A minibinder for ferrous iron transport protein A

This site on ferrous iron transport protein A, from Eubacteriales, poses two chemical problems at once. An exposed strand offers backbone groups that need hydrogen-bond partners, while the helix beside it presents greasy side chains bordered by polar and charged ones. A binder has to fit both surfaces with a single fold.

The target sequence is: MMPLTVAGVGVASTIKKIGGKEETRKFLENLGFVVGGTVTVVSEIGGNMIVNVKDSRVAIGKDMANKIMV

Our starting minibinder, 75 residues long, is: DDDEDEEGRIIGIRYNEDGKLEVEIFVRFKKPEKDLLKRFKRIVEKFEKKYGVEVEDYYIIVKSLLPFILILTLA

Predicted starting complex, target first:
């Protein structure tokens, strides 16, 4: 189990856990990051990660990406 | 107010390196939304109808829990 921030670019991963405070966890779930769902890192630019989730491209900060365990 | 927030505000328009228009839309929700990706898809669809254009791609920049930026690439 590892945070999304260390997953390889282009590698589809299954979300195993979403950490963090309840507010942040619910936010990530409402944005499509759910346990059992798939996420792919598209690129990394500075402090942001661009990921593909539920056929949408989303740029999130590393703070939030670290909460997503794959 | 709510209509403006739900449809977002155009805050930038430029040509990208492929010569296509990129439109930057600022969106701020008043409260947490349960299905954010669906709301963004609806916003893009309303943009297409309002301006009579086709959006070939878009992506979402998360600023915080409520503010977002959508970057639309027009066909």
């Amino acid at each position: 189990m590892m945070p999304l921030t260390v997953a390889g670019v282009g590698v589809a991963s299954t979300i195993k856990k979403i950490g963090g405070k309840e507010e942040t966890r619910k936010f990530l779930e409402n944005l499509g990051f759910v346990v059992g769902g798939t996420v792919t890192v598209v690129s990394e630019i500075g402090g942001n990660m661009i990921v593909n989730v539920k056929d949408s491209r989303v740029a999130i900060g590393k703070d939030m990406a670290n909460k997503i365990m794959v | 107010d709510d209509d403006e927030d739900e449809e977002g505000r155009i805050i930038g328009i430029r040509y990208n390196e492929d010569g296509k228009l990129e439109v930057e839309i600022f969106v701020r929700f008043k409260k947490p939304e349960k299905d954010l990706l669906k709301r963004f898809k609806r916003i893009v669809e309303k943009f297409e109808k309002k301006y009579g254009v086709e959006v070939e791609d878009y992506y979402i920049i998360v600023k915080s829990l409520l503010p977002f930026i959508l970057i639309l690439t027009l066909a």

Every structure and binding outcome here comes from prediction, and none from measurement.

At the start, binder Ile60 and Val62 pair through their backbones with target Arg57 and Ala59, and binder Asp57 forms a salt bridge with that arginine. Binder Leu36, Val62, Leu65 and Phe68 surround target Phe27, while binder Leu37 rests against target Leu31, Lys54 and Ser56. All mutations are in the binder, and each mutant is built from and compared with the best design so far, the incumbent.

1. The mutant with threonine in place of Leu36 and alanine in place of Ile61 shows a large predicted loss in affinity. Leu36, in the binder's first helix, nestles against target Phe27, Asn30 and Leu31; threonine only grazes the last two and loses the backbone hydrogen bond to Asn30. Position 61 makes little contact either way, so the shorter, polar threonine is the likelier culprit.

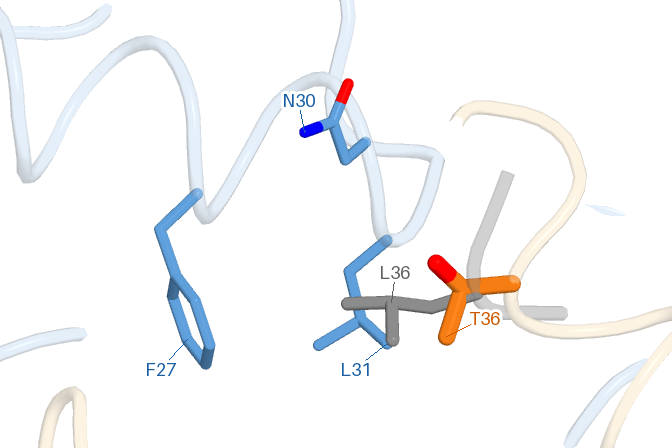
Threonine in place of Leu36, with the old side chain gray, the new one orange, and target Phe27, Asn30 and Leu31 blue. Throughout, dashed lines are the polar contacts of just the one model drawn; the discussion ignores those that don't recur across predictions.

2. Against the incumbent, leucine in place of Glu33 with tyrosine in place of Phe40 is predicted to lose heavily on binding. Originally, loop residue Glu33 makes a backbone hydrogen bond to target Asn30, and helix residue Phe40 brushes target Leu31. The mutant cannot be placed reliably, so its contacts offer no explanation.

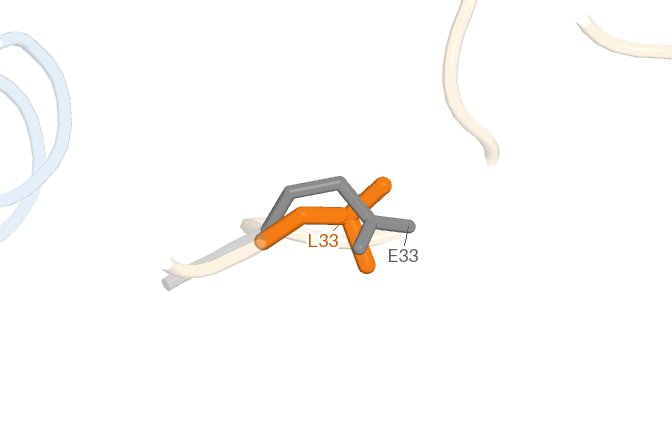
Leucine in place of Glu33, with no target residue near enough to draw.

3. With tyrosine in place of Glu33 and arginine in place of Leu37, the predicted verdict is strongly detrimental. No dependable arrangement of the complex emerges. Arginine would bring positive charge near target Lys54 and greasy Leu31, a plausible mismatch, though the tyrosine may also contribute.

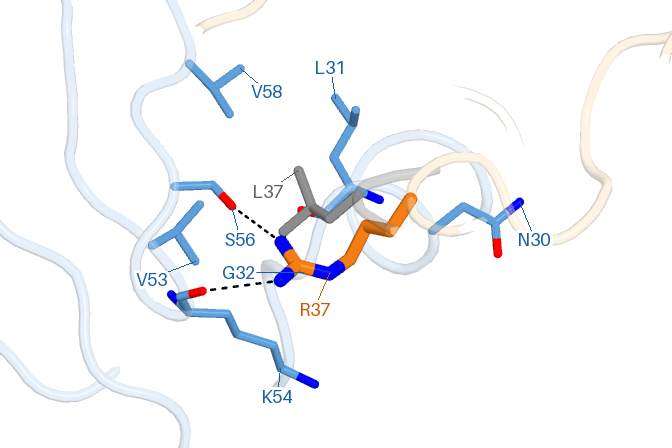
Arginine in place of Leu37, near target Leu31, Lys54 and Ser56.

4. The complex with serine in place of Asp35 and valine in place of binder Ile60 is predicted to be far looser than the incumbent's. Serine gives up a faint contact with target Asn30, while valine keeps both strand-pairing partners. These small differences do not explain the loss.

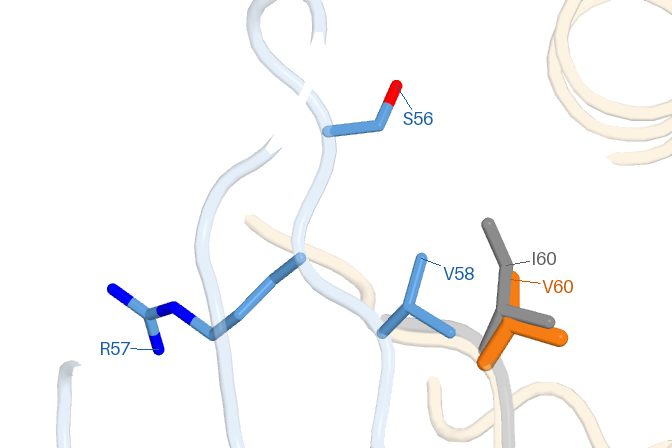
Valine in place of binder Ile60, beside target Ser56, Arg57 and Val58.

5. Putting histidine in place of Leu36 and tryptophan in place of Ile61 is predicted to weaken binding greatly. Histidine keeps the backbone bond to target Asn30 but lets go of Phe27 and Leu31. Tryptophan gains contact with target Ala59, which apparently cannot make up for that lost hydrophobic cover.

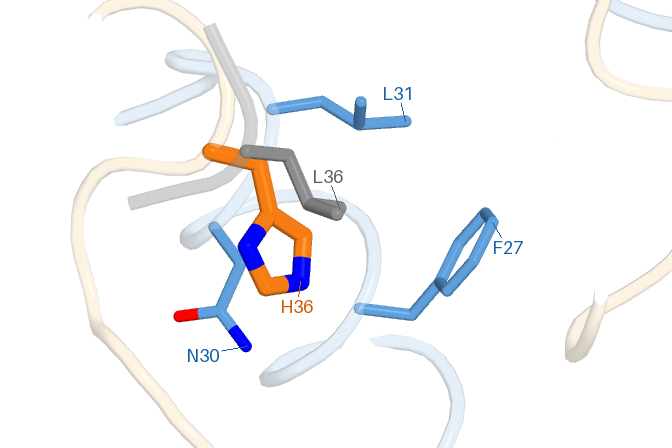
Histidine in place of Leu36, with target Phe27, Asn30 and Leu31.

6. With valine in place of Ile11 and asparagine in place of Glu33, the binder is predicted to bind more loosely. Position 11, in the first strand, has no lasting target contact with either residue. Position 33 loses its backbone hydrogen bond to target Asn30, which may matter, although valine could also disturb the binder's fold.

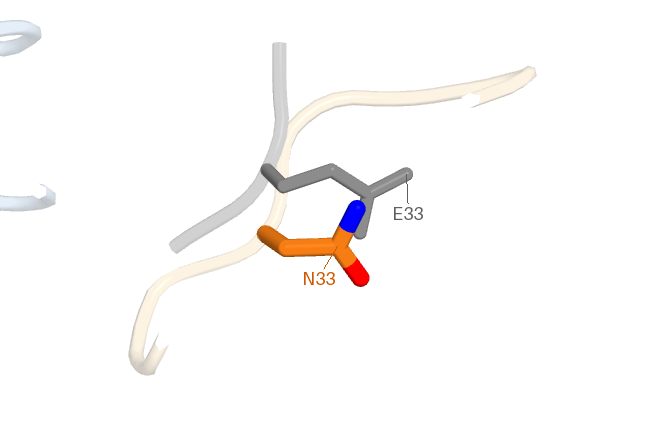
Asparagine in place of Glu33, with no target residue within drawing range.

7. The mutant with tyrosine in place of Leu65 and leucine in place of Phe68 shows a steep fall in computed affinity. Loop residue Leu65 lies against target Glu23 and Phe27; tyrosine also reaches target Met64 and hydrogen-bonds to Thr24. Leucine at 68 still meets target Phe27. The added contacts do not explain the fall, but burying a hydroxyl or losing the ring at 68 might.

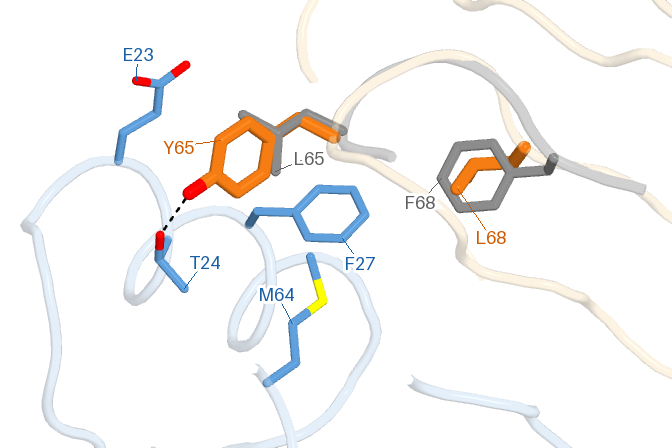
Tyrosine in place of Leu65 and leucine in place of Phe68, with target Glu23, Thr24, Phe27 and Met64.

8. Against the incumbent, lysine in place of Leu37 with tryptophan in place of binder Ile60 is expected to lose by a wide margin. The mutant's position on the target is uncertain. Lysine might repel target Lys54, and the bulky tryptophan might crowd the paired strands.

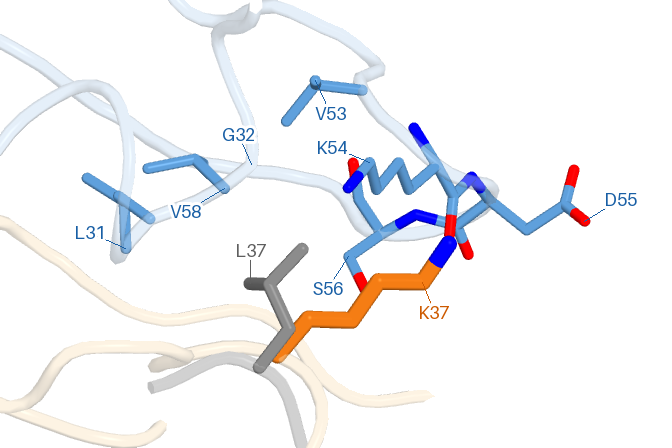
Lysine in place of Leu37, laid onto the incumbent's pose near target Leu31, Lys54 and Ser56.

9. For methionine in place of Leu65 and tyrosine in place of Phe68, the computed verdict is highly detrimental. Both retain contact with target Phe27, and methionine adds target Thr24, but binder Leu36 slips off the Phe27 ring. Both mutants that replace Phe68 fare poorly, hinting that it suits this cluster, though neither isolates it.

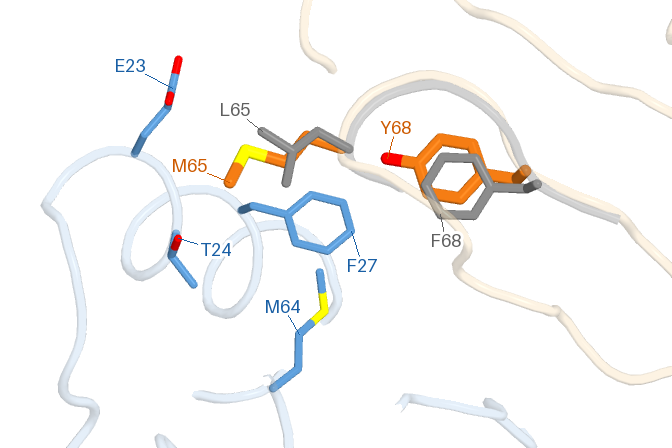
Methionine in place of Leu65 and tyrosine in place of Phe68, with target Glu23, Thr24, Phe27 and Met64.

10. The complex with asparagine in place of Glu33 and leucine in place of Val62 is predicted to be much looser. Val62 both pairs with the target strand and fits against target Phe27, Ile60 and Met64. A longer leucine may overfill that space, but the mutant yields no trustworthy structure, and the asparagine may share the blame.

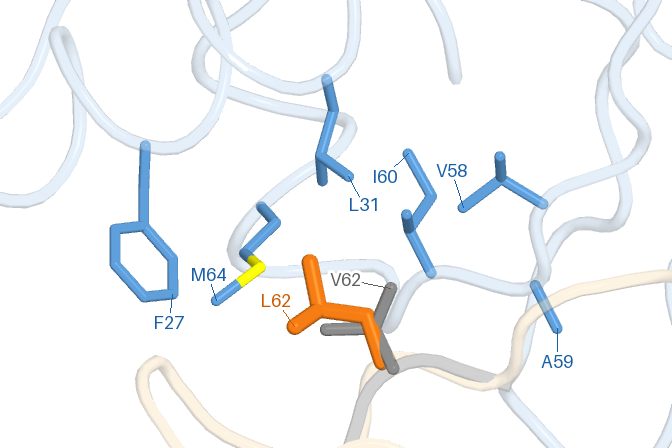
Leucine in place of Val62, among target Phe27, Ala59, Ile60 and Met64.

11. Putting glutamine in place of Asp35 and threonine in place of Leu37 is expected to weaken binding sharply. Again, the binder finds no convincing placement. Threonine, like arginine and lysine before it, is more polar than leucine, so lost hydrophobic contact with target Leu31 would fit all three better than charge alone.

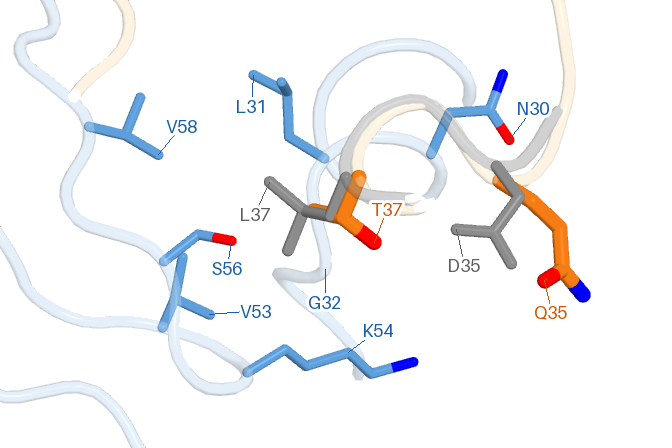
Threonine in place of Leu37 and glutamine in place of Asp35, near target Asn30, Leu31, Lys54 and Ser56.

12. With glutamate in place of Pro32 and glycine in place of Ser64, the binder is predicted to bind tighter, and this mutant becomes the incumbent. Proline has no steady partner, whereas glutamate approaches the like-charged target Glu23. Position 64 still only skims target Phe27. Binder Ile61 gains contact with target Ala59 as binder Val62 loses target Met64. These contacts hardly explain the gain; extra backbone freedom might.

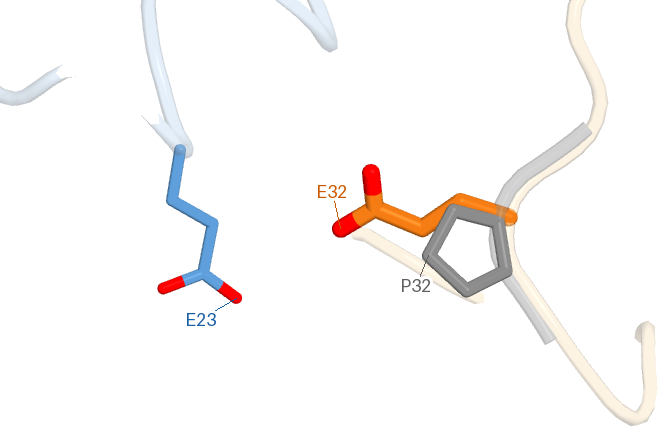
Glutamate in place of Pro32, with target Glu23.

13. The mutant with proline in place of Leu36 and valine in place of Lys63 shows a predicted loss in affinity. Proline stays against target Asn30 and Leu31, but gives up Phe27 and the backbone bond to Asn30. Position 63 makes no steady target contact before or after, which points suspicion toward the proline.

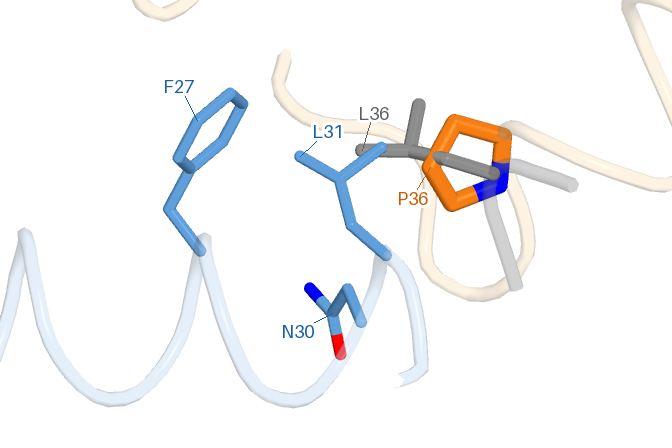
Proline in place of Leu36, with target Phe27, Asn30 and Leu31.

14. Against the incumbent, valine in place of both Leu36 and Leu65 is expected to lose badly on binding. Position 36 gives up target Phe27 and its backbone bond to Asn30, while position 65 no longer reaches target Glu23. Valine is hydrophobic too, so reach and shape probably matter here.

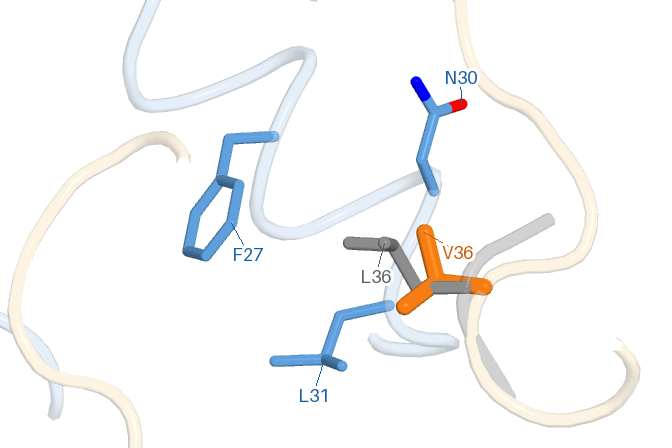
Valine in place of Leu36, with target Phe27, Asn30 and Leu31.

15. For proline in place of Leu36 and phenylalanine in place of Leu65, the predicted verdict is roughly neutral, and the incumbent stays. Proline again misses target Phe27, while phenylalanine keeps target Glu23 and Phe27 and adds Thr24 and Met64. Comparison with mutant 13 suggests that the ring offsets a cost of proline, although that mutant also alters position 63.

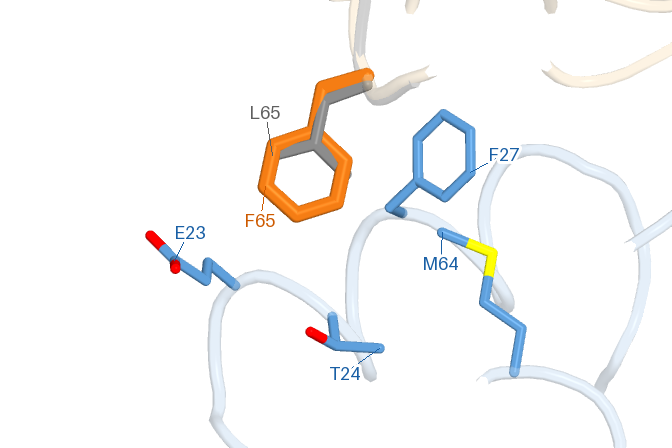
Phenylalanine in place of Leu65, with target Glu23, Thr24, Phe27 and Met64.

16. The complex with aspartate in place of Glu32 and glutamine in place of Lys34 is modelled as far looser than the incumbent's. The shorter aspartate no longer approaches target Glu23, and position 34 still just brushes target Asn30. Separating like charges would ordinarily help, so the contacts leave this result unexplained.

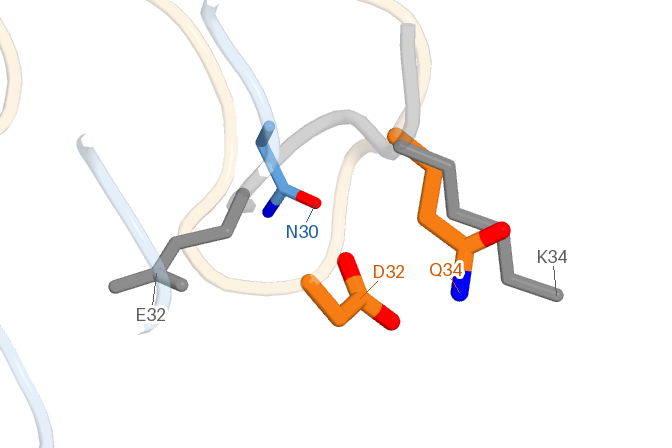
Aspartate in place of Glu32 and glutamine in place of Lys34, near target Asn30, with the old binder laid onto the new pose.

17. Putting phenylalanine in place of Leu65 and threonine in place of Pro67 is predicted to strengthen binding, and both mutations are carried forward. The ring again extends leucine's footprint to target Thr24 and Met64, now with binder Leu36 intact, and binder Glu32 no longer sits near target Glu23. Broader packing plausibly helps, though position 67, without steady target contact either way, may act through the backbone.

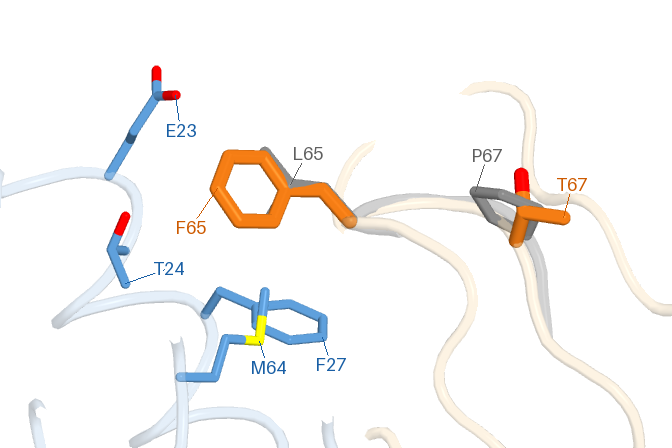
Phenylalanine in place of Leu65 and threonine in place of Pro67, with target Glu23, Thr24, Phe27 and Met64.

18. With serine in place of Glu32 and histidine in place of Asp35, the binder is expected to bind more loosely. In the current incumbent, Glu32 hydrogen-bonds to target Asn30, whereas the short serine finds no steady partner. Position 35 only grazes that asparagine either way, so the lost bond is a reasonable suspect.

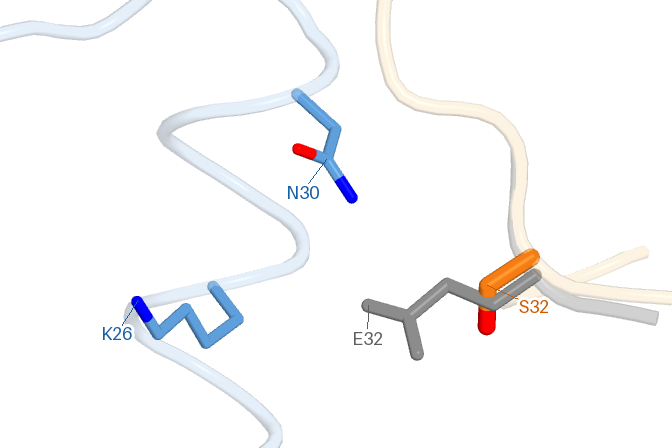
Serine in place of Glu32, with target Lys26 and Asn30.

The best design overall is mutant 17, predicted to bind far better than the start. It carries glutamate in place of Pro32, glycine in place of Ser64, phenylalanine in place of Leu65 and threonine in place of Pro67.

Its sequence is: DDDEDEEGRIIGIRYNEDGKLEVEIFVRFKKEEKDLLKRFKRIVEKFEKKYGVEVEDYYIIVKGFLTFILILTLA

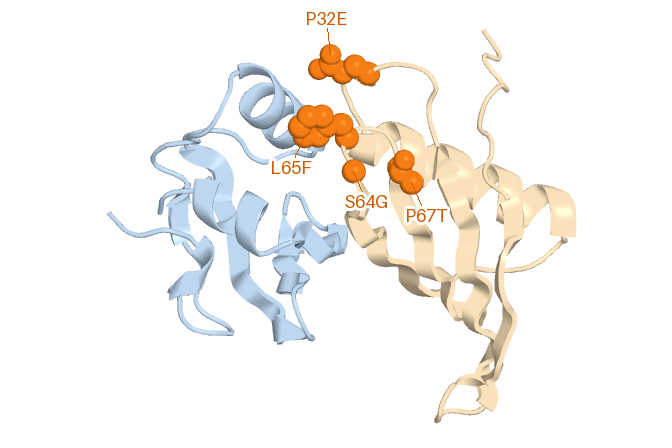
The final complex, with the target pale blue, the binder pale orange, and side chains that differ from the start as orange spheres.

So what does this target want? The predictions favor a closely fitted hydrophobic cluster around target Phe27 and Leu31: leucines at binder positions 36 and 37, a compact valine at 62, and phenylalanines at 65 and 68. Alongside it, binder Ile60 and Val62 pair with the target strand, while binder Asp57 and Tyr59 hold target Arg57. In the loop, the favored design has glutamates at 32 and 33, both hydrogen-bonded to target Asn30. Binder Gly64 and Thr67 accompany predicted gains, but their separate contributions are unknown.

Because the mutations come in pairs, warnings about single positions remain inferences. The predictions lean against shorter or polar residues at 36, polar or charged ones at 37, and replacing binder Ile60, Val62 or Phe68. They also caution against simply adding contacts, since a mutant can touch more of the target and still be predicted to bind far more weakly.